The target is the tRNA (Guanine(37)-N1)-methyltransferase-like protein from Bombus.

Target sequence: MSSLLVPLESVRGMKCLDRTAFTTTVELPFLKTRGVALSKIIPIVKKYLFKVRNFKPVQSADNETIIYLDPKLIKTIEEFVESEKNQLLGMYEQFGTTKITLKYDNWQSYQILRSILPEEIEVPTSYSVVGHILHLNLRDAHLPYKALIGQVYLDMVPNAIKILLQQ

Starting binder: DEEDEEGLSPEEKEILKALQKELGKGYGASAKKVKKLFKKAKKSPNSKVLVKVLENLNKAAEKDPDFREILLELLLQ

Co-folded model of the target and the binder:
Amino acid sequence: MSSLLVPLESVRGMKCLDRTAFTTTVELPFLKTRGVALSKIIPIVKKYLFKVRNFKPVQSADNETIIYLDPKLIKTIEEFVESEKNQLLGMYEQFGTTKITLKYDNWQSYQILRSILPEEIEVPTSYSVVGHILHLNLRDAHLPYKALIGQVYLDMVPNAIKILLQQ
Amino acid sequence: DEEDEEGLSPEEKEILKALQKELGKGYGASAKKVKKLFKKAKKSPNSKVLVKVLENLNKAAEKDPDFREILLELLLQ
Repeated sequence: MSSLLVPLESVRGMKCLDRTAFTTTVELPFLKTRGVALSKIIPIVKKYLFKVRNFKPVQSADNETIIYLDPKLIKTIEEFVESEKNQLLGMYEQFGTTKITLKYDNWQSYQILRSILPEEIEVPTSYSVVGHILHLNLRDAHLPYKALIGQVYLDMVPNAIKILLQQ
Repeated sequence: DEEDEEGLSPEEKEILKALQKELGKGYGASAKKVKKLFKKAKKSPNSKVLVKVLENLNKAAEKDPDFREILLELLLQ
């Protein structure tokens, strides 16, 4: 998971979940290529891909492919290792940066809860799913955030339709 | 092609034949079968098998967005 989705101070202390508060804009480096086989270019850049939940870092239409990279790993073409720079010669039309919008669904539950909970309160990370019920153990410090914590896990854990909050 | 199969064991040739048959189905193709064949090719000690599988997948992906998504999924594993 990319660290670009670090804790948002603006949501600290939230008790009622406002999903729109997690919308943010990030600037990503990208490669644009045309007419180059994916099996040739993807292996070269795979380790630098911008990897976040529900985001496709390789997007294509009409023989054109845009490959989004993680700015914490590669910001300029010169930061590739020399062998990679040599392999990439002639394989892309453009290296640039562009802004993309990330939303609530692009965050992991840990990132959301770390942003909301005061720093002294640990994020509850142990859960299990039995059938369609998500079981989550909460400490006393979590109780003011109980409903919000439950909703975040229900949003993020696949196939869960109910949550059981235990102490 | 005969030259494309040179140096392949009967099992390796079957991987390519099965892949070419599956890719030829178009909308009727099974993503699960294609992925299974790719995994078999990837495990082969003969690197020619994977190269030929990728060549077939690249050609299919140029013509069909469904195979393009399958190829991307396989490359990003």

Every structure and every effect on binding described here is a computer prediction, not a measurement.

## Step 1: positions 1 and 20

The binder takes two mutations, D to G at position 1 and Q to R at position 20 in helix 1. Neither old residue has a lasting contact with the target. The result is expected to be a stronger binder, and both mutations are kept. The new residues also stay off the target, so the contacts do not explain the gain.

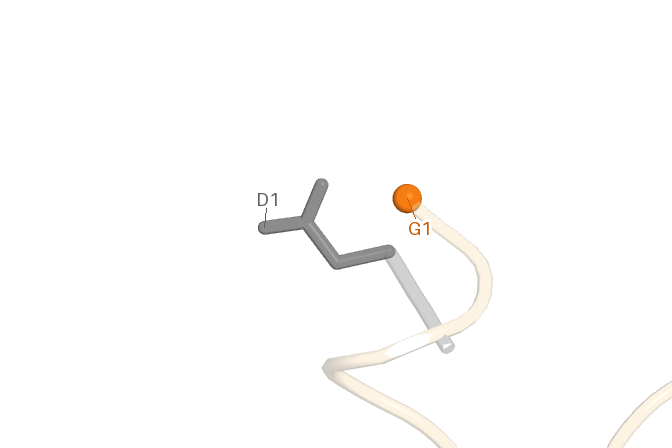
D to G at position 1, with the old side chain gray and the new residue orange; target residues, blue in close-ups, are too distant to appear. These views use one predicted model apiece and draw its polar contacts as dashes; a bond that most other predictions lack is treated as absent in the text.

## Step 2: positions 58 and 69

N to V at position 58 in helix 3 comes with E to Q at position 69 in helix 4. N58 rests against target A37 and hydrogen-bonds to the backbone and side chain of target S39, while E69 only grazes target K56. A much weaker binder is expected, and the pair is dropped. The variant cannot be placed reliably on the target. Valine's side chain cannot hydrogen-bond, a plausible cause, though the lost charge at 69 may contribute.

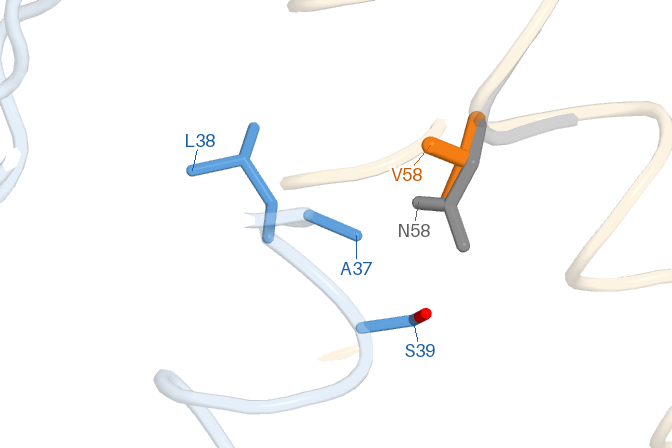
N to V at position 58, overlaid on the earlier pose beside target A37, L38 and S39.

## Step 3: position 58

N to D at position 58 changes the same partner of target A37 and S39, this time alone. This is expected to be a much stronger binder and becomes the best design so far. D58 retains the hydrogen bonds and also lies against S39. That serine sits at the start of a target helix, where exposed backbone NH groups probably favor a short, negatively charged side chain.

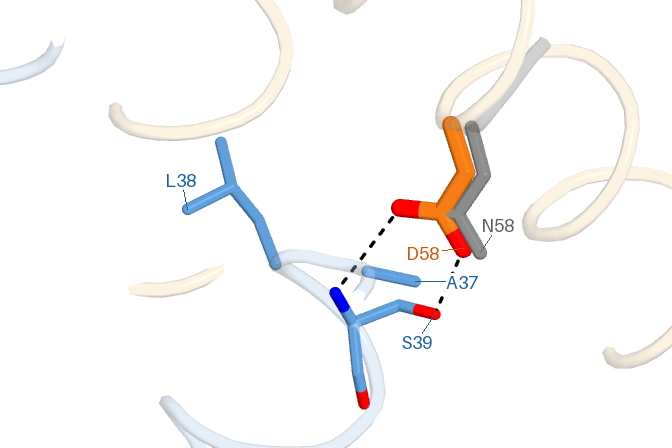
N to D at position 58, with target A37, L38 and S39.

## Step 4: position 72

L to Y at position 72 replaces a helix 4 leucine nestled among target L38, I42 and V58. The prediction is a much weaker binder, so leucine stays. Of those partners, Y72 touches only V58, suggesting that its ring is too large for this hydrophobic patch.

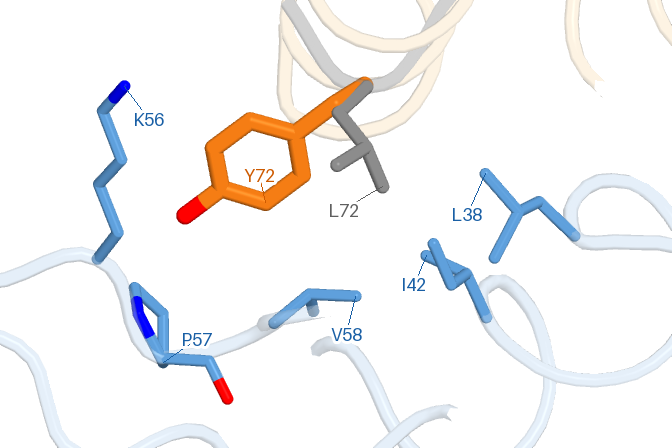
L to Y at position 72, with target L38, I42, K56, P57 and V58.

## Step 5: positions 39 and 72

K to N at position 39 in helix 2 accompanies L to I at position 72. Binder K39 has no stable target contact, whereas L72 meets target L38, I42 and V58. A stronger binder is expected, and both mutations carry forward. N39 stays off the interface, and I72 keeps L38 and V58 but loses I42. The contacts do not account for the gain, and neither mutation can be credited alone.

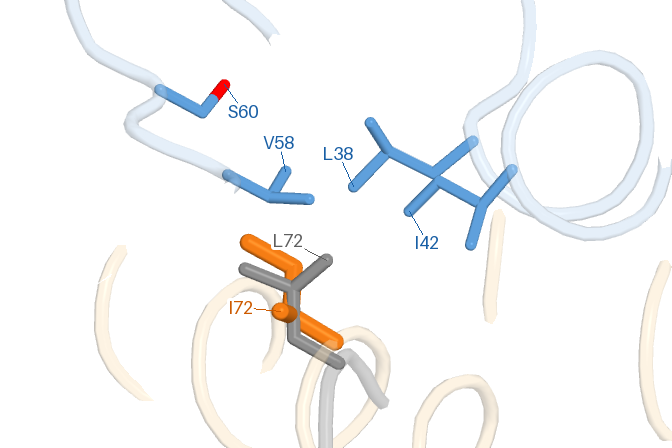
L to I at position 72, with target L38, I42, V58 and S60.

## Step 6: positions 44 and 71

The mutations are S to D at position 44, a loop site off the interface, and L to F at position 71, where helix 4 leans on target L38. The variant is expected to be a weaker binder and is set aside. F71 reaches target S39 as well as L38, and binder D58 gains a hydrogen bond to the L38 backbone. These added contacts leave the decline unexplained.

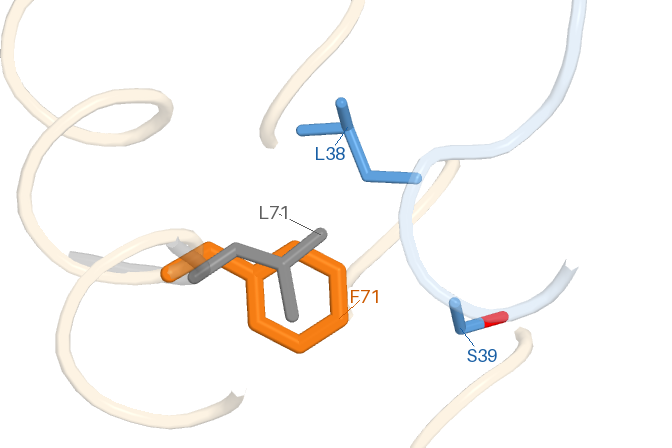
L to F at position 71, with target L38 and S39.

## Step 7: position 71

L to F at position 71 now replaces the leucine beside target L38 with no other change. Again the expectation is a weaker binder than the best design so far, and L71 remains. The same extra contacts appear. Phenylalanine is thus enough to cause a decline, perhaps because its ring fits less comfortably against L38.

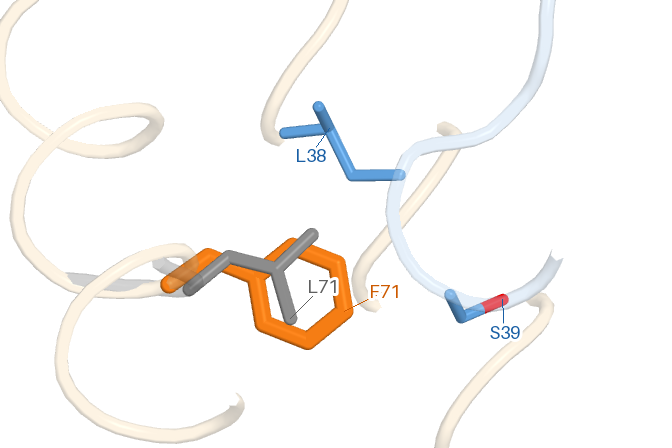
L to F at position 71, beside target L38 and S39.

## Step 8: position 71

L to I at position 71 reshapes the side chain touching target L38 without changing its size. This too is expected to be a weaker binder and is discarded. I71 still touches L38, so no lost partner explains it; the site may prefer leucine's particular shape.

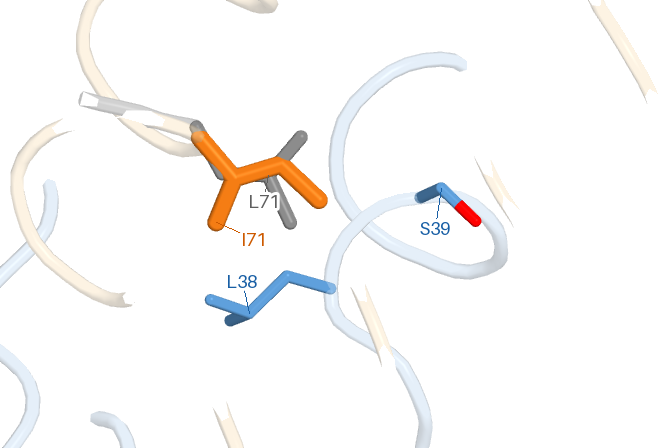
L to I at position 71, with target L38 and S39.

## Step 9: positions 58 and 76

D to E at position 58 lengthens the side chain bonded to target S39, and L to Y at position 76 enlarges the helix 4 residue touching target L49. A much weaker binder is predicted, and neither is kept. No dependable bound arrangement emerges. Glutamate's extra length may disturb the fit near S39, but tyrosine's share cannot be separated.

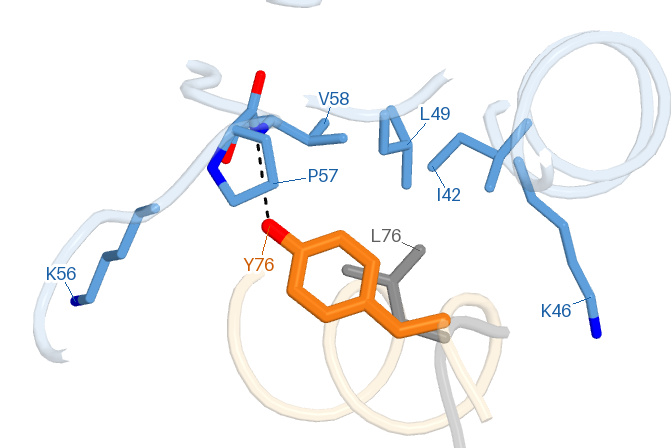
L to Y at position 76, with target residues including K46, L49, P57 and V58.

## Step 10: position 73

E to D at position 73 shortens a helix 4 residue with no lasting target contact. The variant is expected to bind about equally well and is not adopted. D73 keeps the charge and also stays off the target, which probably explains the indifference.

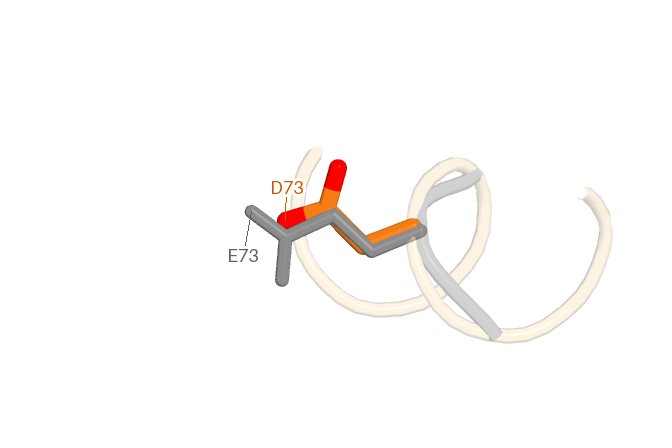
E to D at position 73, with no target residue near enough to show.

## Step 11: positions 58 and 76

D to N at position 58 is paired with L to P at position 76. D58 engages target A37 and S39, and L76 touches target L49. The pair is expected to give a much weaker binder and is dropped. Its placement on the target is uncertain. Undoing step 3 is probably costly, and proline may also distort the end of helix 4.

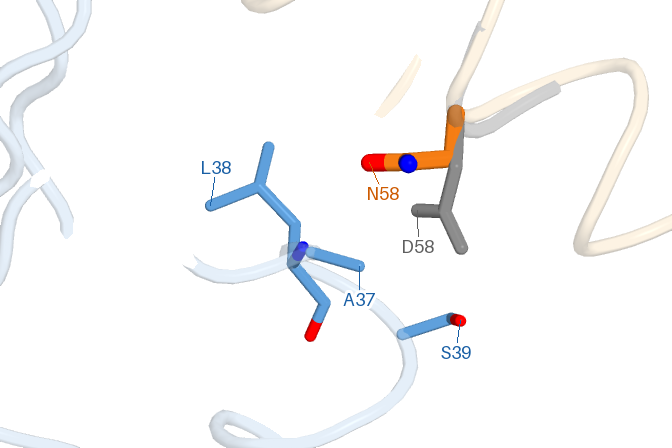
D to N at position 58, overlaid on the earlier pose beside target A37, L38 and S39.

## Step 12: positions 71 and 76

L to F at position 71 and L to Y at position 76 replace the leucines touching target L38 and L49, respectively. A weaker binder is expected, so both leucines stay. Y76 adds target P57 and V58, and binder I72 reaches target I42, but binder L75 and Q77 lose their backbone hydrogen bonds to target K46. F71 is already unfavorable alone, so tyrosine's effect is unclear.

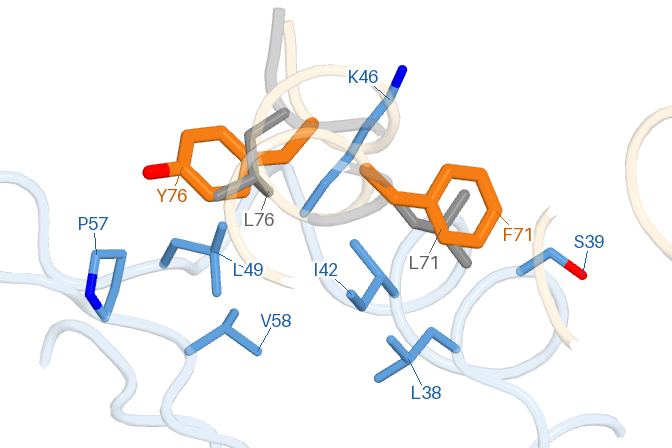
L to Y at position 76 and L to F at position 71, with target residues including L38, K46, L49 and P57.

## Step 13: positions 68 and 75

Helix 4 takes R to L at position 68 and L to M at position 75. R68 lies against target S60, while L75 touches target L38, S39 and I42 and bonds through its backbone to K46. This is expected to be a much weaker binder and is rejected. L68 only brushes L38 and S60, and both M75 and binder L71 lose L38. Looser packing around L38 is a likely cause, though either mutation could be responsible.

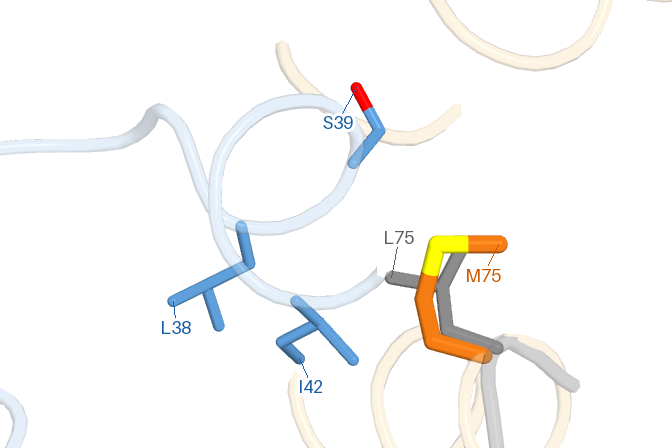
L to M at position 75, with target L38, S39 and I42.

## Step 14: position 76

L to M at position 76 alters the side chain touching target L49. Predicted binding is essentially unchanged, and L76 stays. M76 adds target P57 and binder R68 gains a hydrogen bond to the target S60 backbone, while binder L75 loses its bond to target K46. The gains and the loss may cancel.

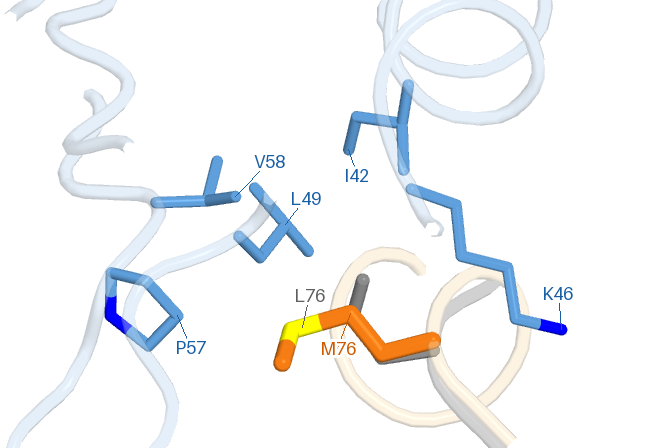
L to M at position 76, with target I42, K46, L49, P57 and V58.

## Step 15: positions 68 and 75

R to K at position 68 changes the neighbor of target S60, and L to P at position 75 changes the residue spanning target L38, S39, I42 and K46. The expected result is a much weaker binder, and both are dropped. No trustworthy complex is obtained. Proline probably disrupts helix 4 and removes leucine's packing, although lysine may contribute.

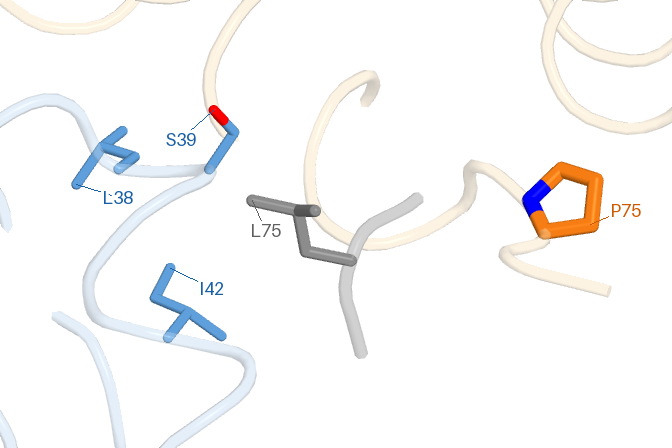
L to P at position 75, overlaid on the earlier pose beside target L38, S39 and I42.

## Step 16: positions 58 and 71

D to E at position 58 comes with L to A at position 71. D58 meets target A37 and S39, and L71 meets target L38. The variant is expected to be a much weaker binder and is not kept. E58 retains the S39 hydrogen bonds and adds one to the L38 backbone, but A71 makes no stable contact and binder L76 loses target L49. Alanine may leave a gap, or the longer acid may shift the binder.

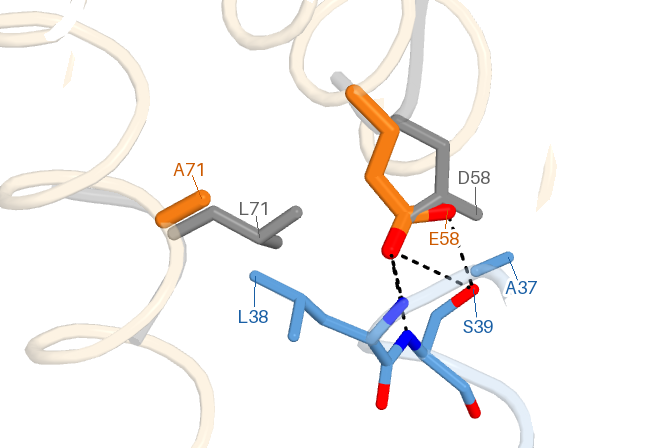
D to E at position 58 and L to A at position 71, with target A37, L38 and S39.

## Step 17: position 38

F to Y at position 38 modifies a residue in binder helix 2 that has no regular target partner. Neither a stronger nor a weaker binder is expected, and F38 stays. Y38 likewise makes no lasting contact, so its hydroxyl probably adds nothing to the interface.

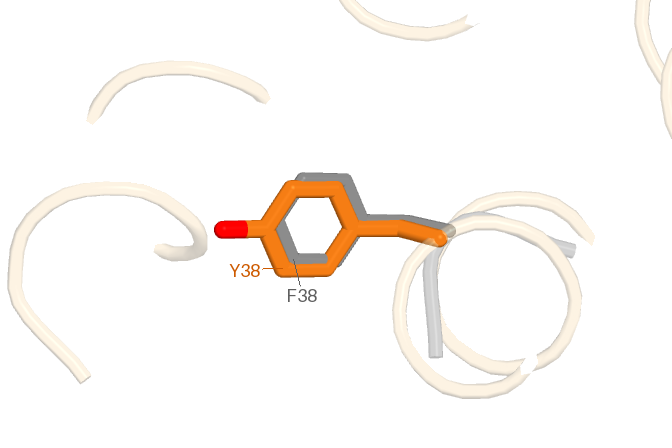
F to Y at binder position 38, with no target residue near enough to show.

## What this target wants

The best design overall comes from step 5 and carries G1, R20, N39, D58 and I72. It is expected to be a much stronger binder than the starting design, and its interface is predicted with confidence.

Final binder: GEEDEEGLSPEEKEILKALRKELGKGYGASAKKVKKLFNKAKKSPNSKVLVKVLENLDKAAEKDPDFREILIELLLQ

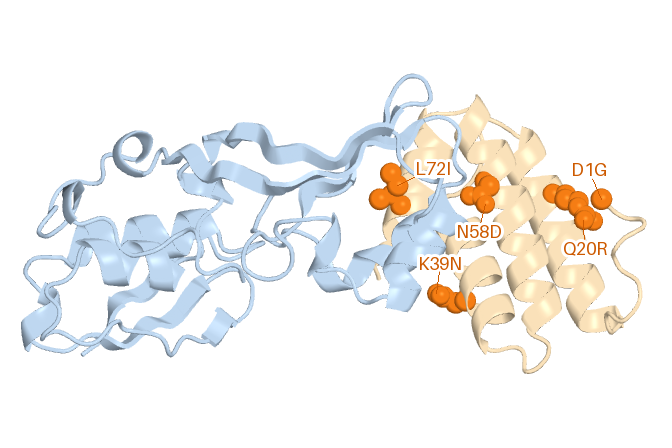
The final complex, with the target pale blue, the binder pale orange and side chains that differ from the start as orange spheres.

The predictions favor aspartate at binder position 58, hydrogen-bonded to target S39 at the start of its helix. This is the only gain traced to a single mutation. Valine and glutamate there appear only alongside other mutations, always with much weaker predicted binding.

They also favor medium-sized aliphatic side chains along helix 4: leucine at 71 against target L38, isoleucine or leucine at 72 against L38 and V58, leucine at 75 against L38, S39 and I42, and leucine or methionine at 76 against L49. Around this core, binder L54 touches target S39, R68 touches target S60, E69 forms a salt bridge with target K56, and the L75 and Q77 backbones bond to target K46.

The predictions disfavor phenylalanine or isoleucine at 71 and tyrosine at 72. Paired mutations also argue against alanine at 71, proline at 75 or 76, and replacing R68 and L75 together. On this surface, side-chain fit appears to matter more than additional contacts.